Tuning a nanobody against a bacterial XRE family regulator

Target, a bacterial XRE family transcriptional regulator: MHLQSGETLRALMKQRGFSMARMGRYAGVSQSFIHRLCTGEKRSCKPRTAEHIAEALDVPVSLLFVLKESPTRGRNVHGSSTRKGSAA

Starting nanobody: QVQLVESGGGLVQAGGSLRLSCAASGFTFDNYIMHWYRQAPGKEREWVAAIIIDINSPHYADSVKGRFTISRDNAKNTVYLQMNSLKPEDTAVYYCNVQLQAPSGERYSYWGQGTQVTVSA

Structure prediction before any mutation:
């Protein structure tokens, strides 16, 4: 999943009373990971992490995140799209 | 008393346009989220669009990006959904929803009664 806006994430967290530490605990990631999402230093995360963040903020996941199809997926029968330049 | 009143629905041919309105009253919070959802008969309710009021930030479901625009009137608590290039698949009852959070931390969600949009082939 790809975060659309770190500023939106930070604004919603403030509105909902979520600290970065609390969000990290809820979503199962470090406080530093949440901070990097808010600043834009990190723009991707696992789908499950995105779902937890959206659940904590009580908004649809599509409001915050978009599904990103990997542009480096090189084949349809290759044994998988497990390669992946993007790691959460 | 929080009230949401949707209007602007109707019957339109495919490729046409409609503008929905959601008039909200009964609350004074300035940091709230207005959503549009839709529900076709026999299907689950689907999120369509939202605007985060305090930062005036619009957001859309992929199925409507480029065709629908959410906006608000600065002078009043009214949110609009401009729907262009309508398809039969857009046929549904459209609901507005407001999400509020009181200073106490309590969260509230309110729904309007809905407005019917029908797109004929």
């Amino acid at each position: 999943m790809h975060l659309q806006s770190g500023e939106t994430l930070r604004a919603l967290m403030k509105q909902r009373g979520f600290s970065m530490a609390r969000m990290g605990r809820y979503a199962g990631v470090s406080q530093s990971f949440i901070h990097r999402l808010c600043t834009g230093e990190k723009r991707s995360c696992k789908p499950r992490t995105a779902e937890h963040i959206a659940e904590a903020l009580d908004v649809p996941v599509s409001l915050l995140f978009v599904l990103k199809e990997s542009p480096t997926r090189g084949r349809n029968v290759h044994g998988s799209s497990t390669r992946k330049g993007s790691a959460a | 008393q929080v009230q949401l009143v949707e209007s602007g629905g109707g019957l339109v041919q495919a490729g046409g346009s409609l503008r929905l309105s959601c008039a909200a009253s009964g609350f004074t919070f300035d940091n709230y989220i207005m959503h549009w959802y839709r529900q076709a008969p026999g299907k689950e309710r689907e999120w369509v669009a939202a605007i985060i009021i305090d930062i005036n930030s619009p957001h859309y479901a992929d199925s409507v990006k480029g065709r629908f625009t959410i906006s608000r009137d600065n002078a009043k608590n009214t949110v609009y959904l401009q729907m262009n290039s309508l398809k039969p698949e857009d046929t549904a009852v459209y609901y507005c929803n407001v999400q509020l959070q009181a200073p106490s931390g309590e969260r509230y969600s309110y729904w309007g009664q809905g407005t019917q949009v029908t797109v004929s082939a």

The site combines the target's helical residues E7, T8, A11, L12, Q15, R16, A56, S62 and L63 with its loop residues Q4, D58, V59, P60 and V66. Numbering runs sequentially along each chain, without an antibody scheme. All structures and binding effects here are computed, not measured. Each trial mutates the baseline, the best nanobody so far.

1. Is I52S+H59I a predicted upgrade or downgrade for binding? A downgrade. In CDR2, I52 packs against target L12, while H59 rests on target T8 and L63 and hydrogen-bonds to the L63 backbone. The variant has no reliable pose. Serine offers less nonpolar surface and isoleucine's side chain cannot hydrogen-bond, so either could be responsible.

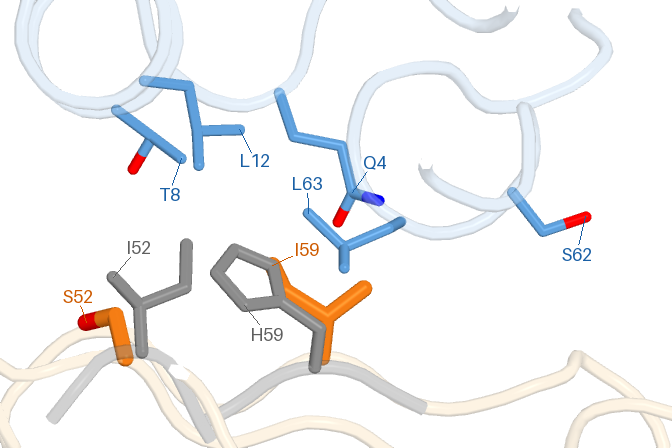
I52S+H59I overlaid on the baseline pose, with old side chains gray, new ones orange, and target residues including T8, L12 and L63 blue. Dashes in these pictures mark polar contacts in a single prediction; the text goes by what most predictions agree on, which may be fewer bonds.

2. Is L100F predicted to bind better than the baseline, worse, or the same? Better. L100, in CDR3, has no stable contact, and phenylalanine only grazes target R16. So light a touch hardly explains the gain, though an accompanying shift in pose may contribute. F100 is carried forward.

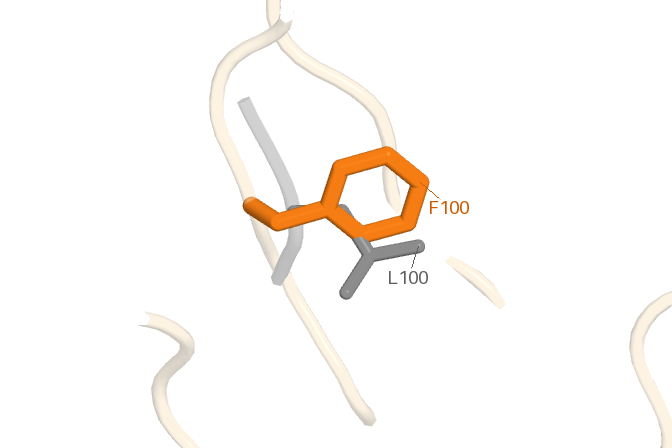
L100F, with the old binder overlaid on the new pose.

3. Would Q99W make modelled binding worse or better? Worse. Q99, in CDR3, hydrogen-bonds to both the backbone and side chain of target D58. With tryptophan, no dependable pose emerges, plausibly because a bulky ring cannot reproduce the flexible amide's bonds.

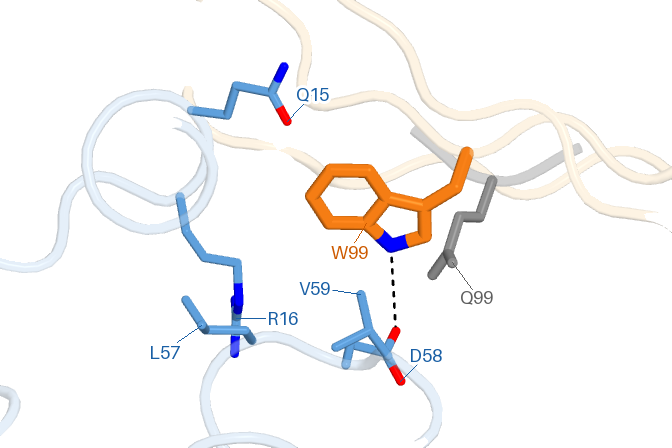
Q99W beside target R16, D58 and V59.

4. Does D54L+F100I compromise predicted binding? Yes, it does. Leucine cannot make the hydrogen bond from CDR2's D54 to target Q15, and isoleucine replaces the ring brushing target R16. The pose becomes uncertain, and the two effects cannot be separated.

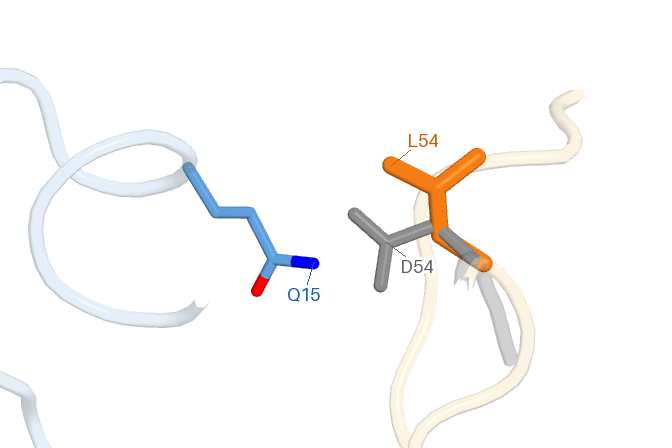
D54L overlaid on the baseline pose near target Q15.

5. Does I52Q+F100S raise predicted binding? No, it lowers it sharply. Polar side chains replace the hydrophobic ones at target L12 and R16, and the model cannot place the variant reliably. Lost packing on L12 is a reasonable suspect, but this pair does not isolate it.

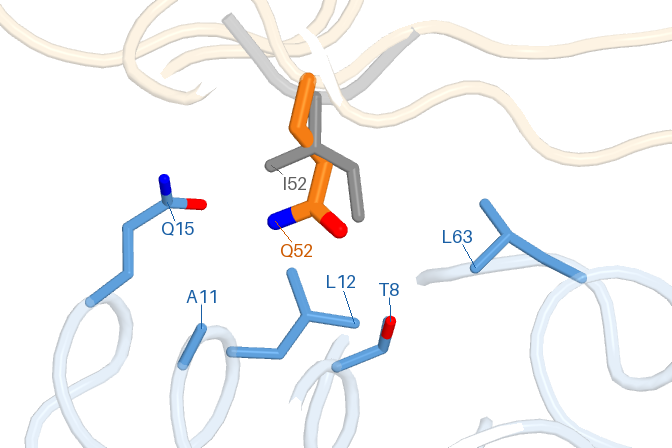
I52Q overlaid on the baseline pose near target T8, L12 and L63.

6. Is S57L+R107H an expected upgrade or downgrade? Neither; it is a sideways move. In CDR2, S57 skims target T8, and leucine skims S5 as well. In CDR3, histidine eases R107's charge conflict with target R16, packs on R16 and D58, and trades a hydrogen bond to the target's A56 backbone for one to D58. The shifted pose adds packing by binder I33, I52 and I55 but loses bonds from K65 to target Q4 and Q99 to target D58. These changes seem to cancel, and the baseline stays.

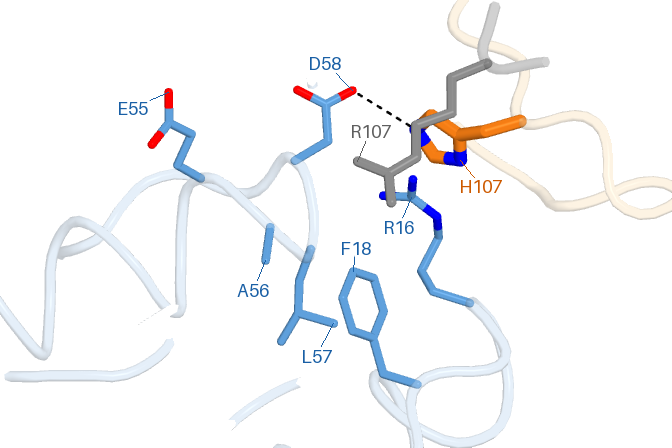
R107H beside target R16, A56 and D58.

7. How does D54H compare with the baseline in predicted binding? It is worse. Histidine loses the hydrogen bond to target Q15 and finds no lasting replacement. The pose moves, costing H35 its packing on target P60, K65 its bond to target Q4, and Q99 a bond to target D58. The Q15 contact may help position the whole nanobody.

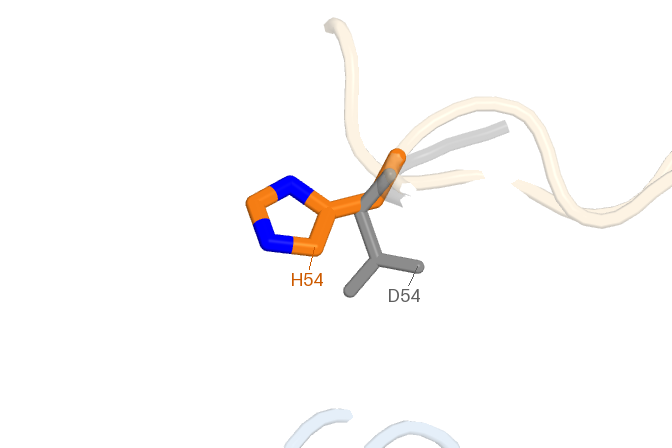
D54H, with the old binder overlaid on the new pose.

8. Hypothetically, would D54Y weaken or strengthen binding in the model? Neither. Tyrosine gives up the hydrogen bond to target Q15 but packs against that residue instead. Compared with histidine, this suggests that staying in touch with Q15 matters more than keeping a negative charge. D54 remains.

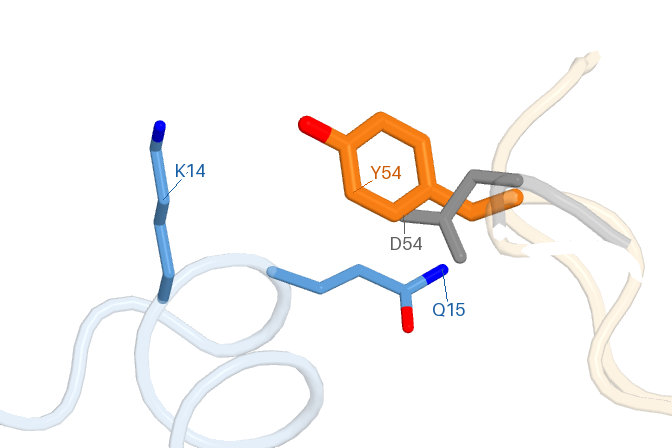
D54Y beside target K14 and Q15.

9. Is N31L+F100I expected to compromise binding? Yes, severely. N31, in CDR1, packs on target Q15, and leucine removes its polar amide while F100's ring by target R16 also goes. No trustworthy pose results. F100I appears in trial 4's loss too, so N31L cannot be singled out.

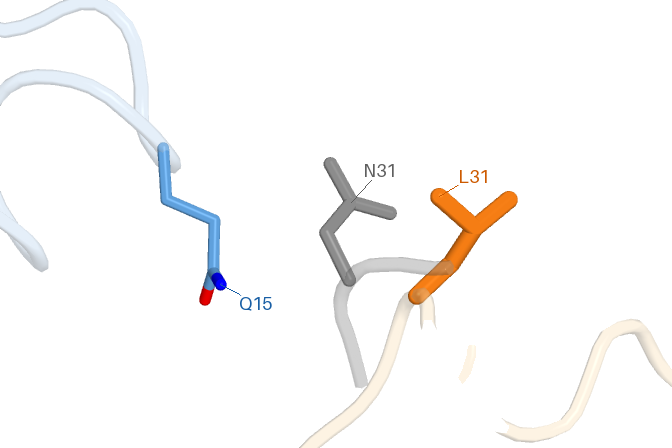
N31L overlaid on the baseline pose near target Q15.

10. Does R107Q lift modelled binding? No, it stays about flat. Neutral glutamine packs on and hydrogen-bonds to target R16, replacing a like-charge pairing, but gives up arginine's contacts with target A56 and D58. As the pose shifts, binder I33 and Q99 gain contacts while H35, K65 and Q101 lose some. Relieving the repulsion apparently brings no net benefit, and R107 stays.

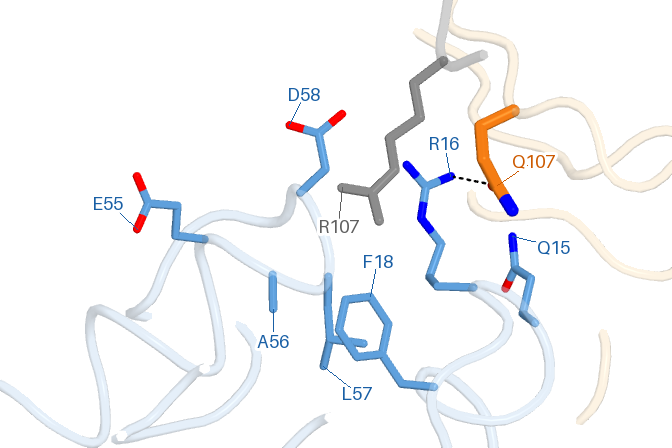
R107Q beside target R16, A56 and D58.

11. For predicted binding, is N31F+A50M an upgrade or a downgrade? A large downgrade. N31 lies against target Q15, and A50, in CDR2, only just reaches target L63. Both replacements are bigger, and the binder's placement becomes unclear. Crowding at either spot is possible.

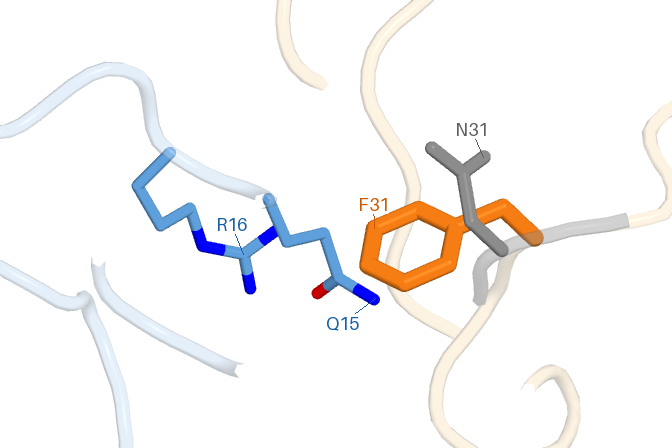
N31F overlaid on the baseline pose near target Q15 and R16.

12. Is I52D better, worse or the same for computed binding? Far worse. This lone mutation replaces the isoleucine against target L12 with a charged side chain and leaves no credible pose. Burying a carboxylate against leucine means shedding water without gaining a polar partner, which probably explains the loss.

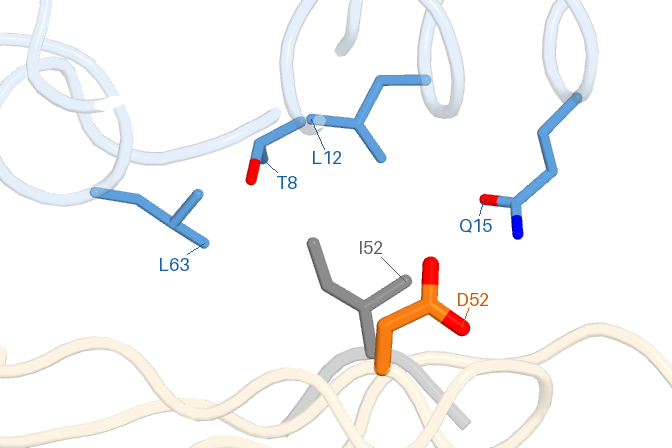
I52D overlaid on the baseline pose near target T8, L12 and L63.

13. Would N31W+D54I be expected to hurt binding or help it? Hurt it. Tryptophan keeps the packing on target Q15 and adds a hydrogen bond, and in the shifted pose binder Q101 bonds to target R16. Isoleucine, however, loses D54's hold on Q15. That loss may outweigh the gains, which would agree with D54H.

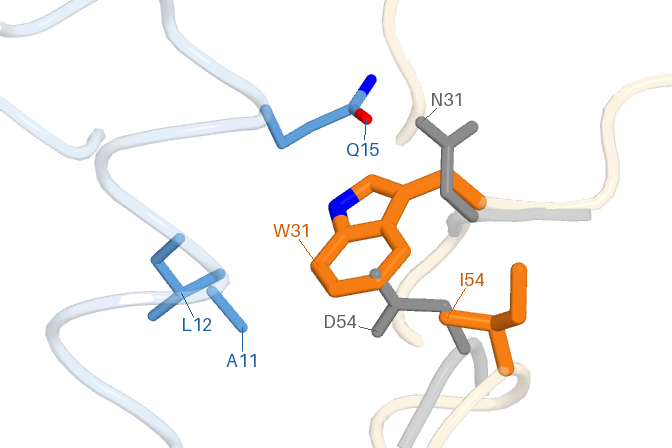
N31W+D54I near target A11, L12 and Q15, with the old binder overlaid on the new pose.

14. Does I52Q+Q99D compromise binding in the model? Yes, heavily. Glutamine puts a polar group where I52 meets target L12, and aspartate puts a negative charge where Q99 bonds to the likewise negative target D58. Both look unfavorable, but with no settled pose their shares are unknown.

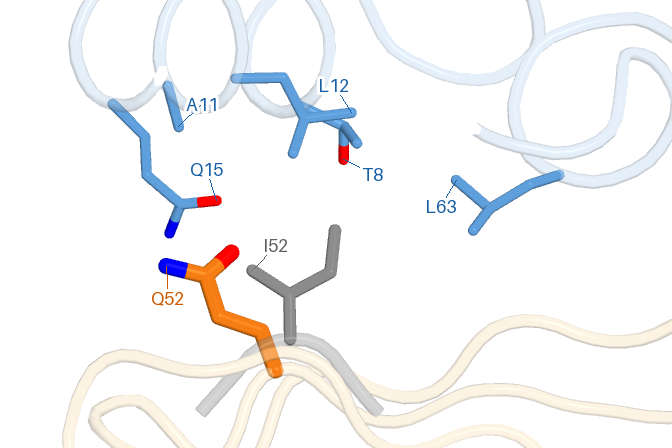
I52Q overlaid on the baseline pose near target A11, L12 and L63.

15. Is I52E+S57P predicted to raise binding? No, it lowers it greatly, and the pose is unresolved. Glutamate brings charge to the contact with target L12, echoing I52D. Proline replaces a serine that scarcely meets target T8 and could also distort CDR2.

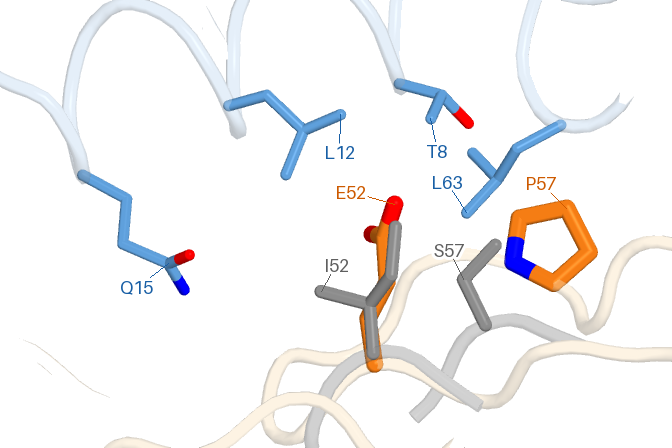
I52E+S57P overlaid on the baseline pose near target T8, L12 and L63.

16. Is Y32W+H59P an upgrade or a downgrade in predicted binding? An upgrade. Y32, in CDR1, has no regular contact, whereas W32 hydrogen-bonds to target Q15 through its own backbone, so the ring's role may be indirect. Proline keeps H59's packing on target L63 but not on T8. Binder I33, Y37 and I55 gain packing on target L12, P60 and T8 respectively, while Q99 loses its bond to the target's D58 side chain. Better overall seating is a plausible reason, though neither mutation is tested alone. Both are carried forward.

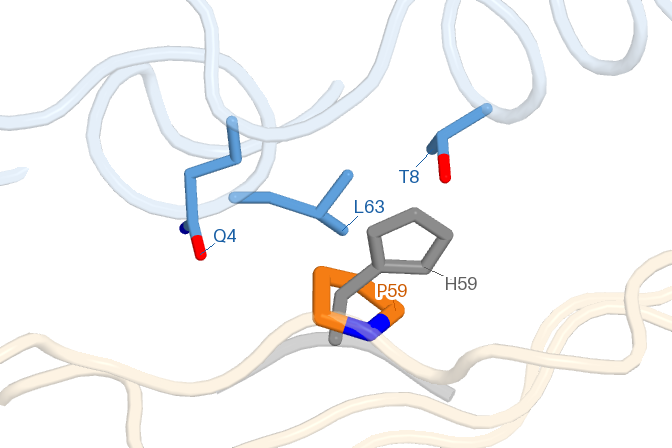
H59P near target Q4, T8 and L63, with the old binder overlaid on the new pose.

17. Against this baseline, is R107F+S109F predicted to be better, worse or the same? Worse. F107 packs on target R16 but loses arginine's bond to the target's A56 backbone and its packing on D58. Nearby in CDR3, S109's faint touch on target T82 becomes packing on D58 and S81. The pose shifts, and binder I53 gains a backbone bond to target Q15 while N31 loses its packing there. The new contacts apparently fail to repay those lost.

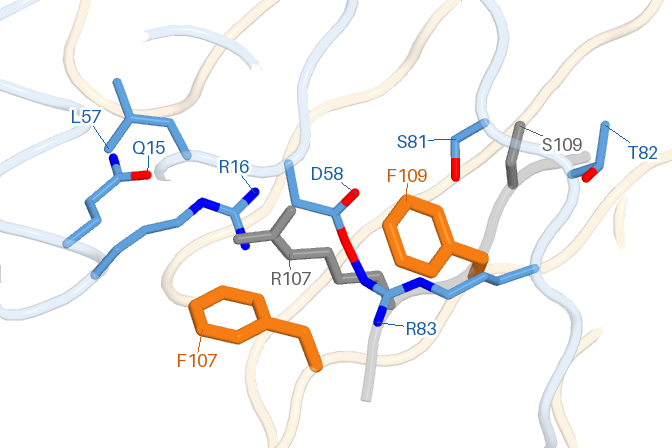
R107F+S109F beside target R16, D58 and S81.

18. Would S57K+F100L make predicted binding worse or better? Better. S57 brushes target E7 and T8, and F100 brushes target R16, yet neither replacement holds a steady contact. Elsewhere, N31 gains hydrogen bonds to the backbone and side chain of target Q15, and I52 reaches target L63, while R107 lets go of target A56 and D58. The benefit may therefore be indirect, and neither mutation can be credited alone. Both are kept, restoring the original L100.

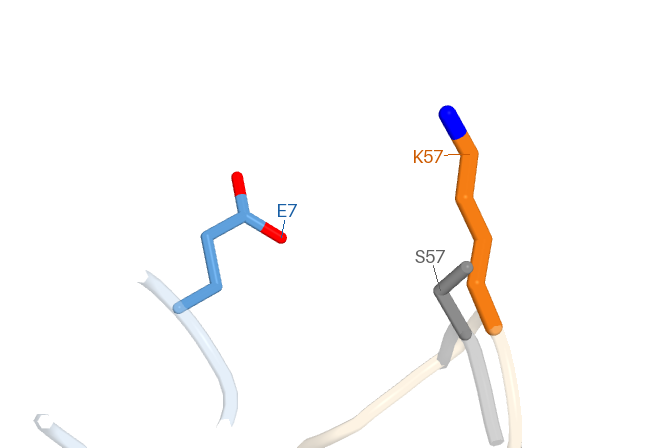
S57K near target E7.

The best design carries Y32W+S57K+H59P and is predicted to bind far better than the start, with moderate confidence in its interface.

Final nanobody: QVQLVESGGGLVQAGGSLRLSCAASGFTFDNWIMHWYRQAPGKEREWVAAIIIDINKPPYADSVKGRFTISRDNAKNTVYLQMNSLKPEDTAVYYCNVQLQAPSGERYSYWGQGTQVTVSA

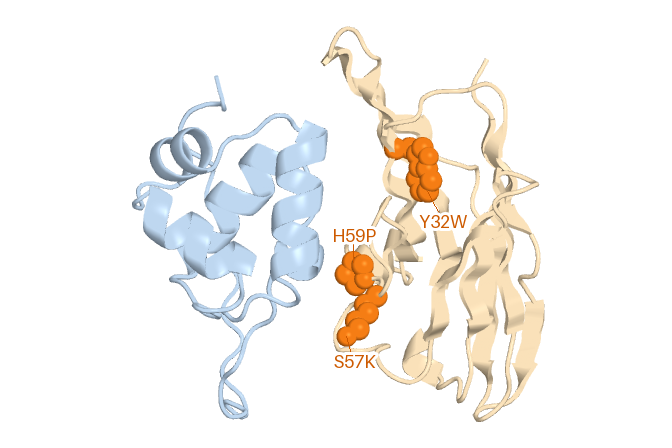
The final complex, with the target pale blue, the binder pale orange, and side chains that differ from the start as orange spheres.

The predictions favor hydrophobic cover for target L12, P60 and L63, supplied by binder I33, I52 and P59 and framework Y37 and W47, with I55 against target E7, T8 and A11. Position 52 looks especially sensitive: every variant with a polar or charged residue there fares worse, although only aspartate is tested alone.

They also favor several contacts with target Q15: hydrogen bonds from N31 and the W32 backbone, and a residue at 54 able to reach it, such as aspartate or tyrosine. Glutamine suits position 99 opposite the target's D58 backbone, and framework Y60 and K65 bond to target Q4.

The substitutions to avoid, on these predictions, are polar groups at 52, tryptophan at 99, and residues at 54 that lose touch with target Q15. Removing R107's charge beside target R16 brings no predicted gain in the variants tried.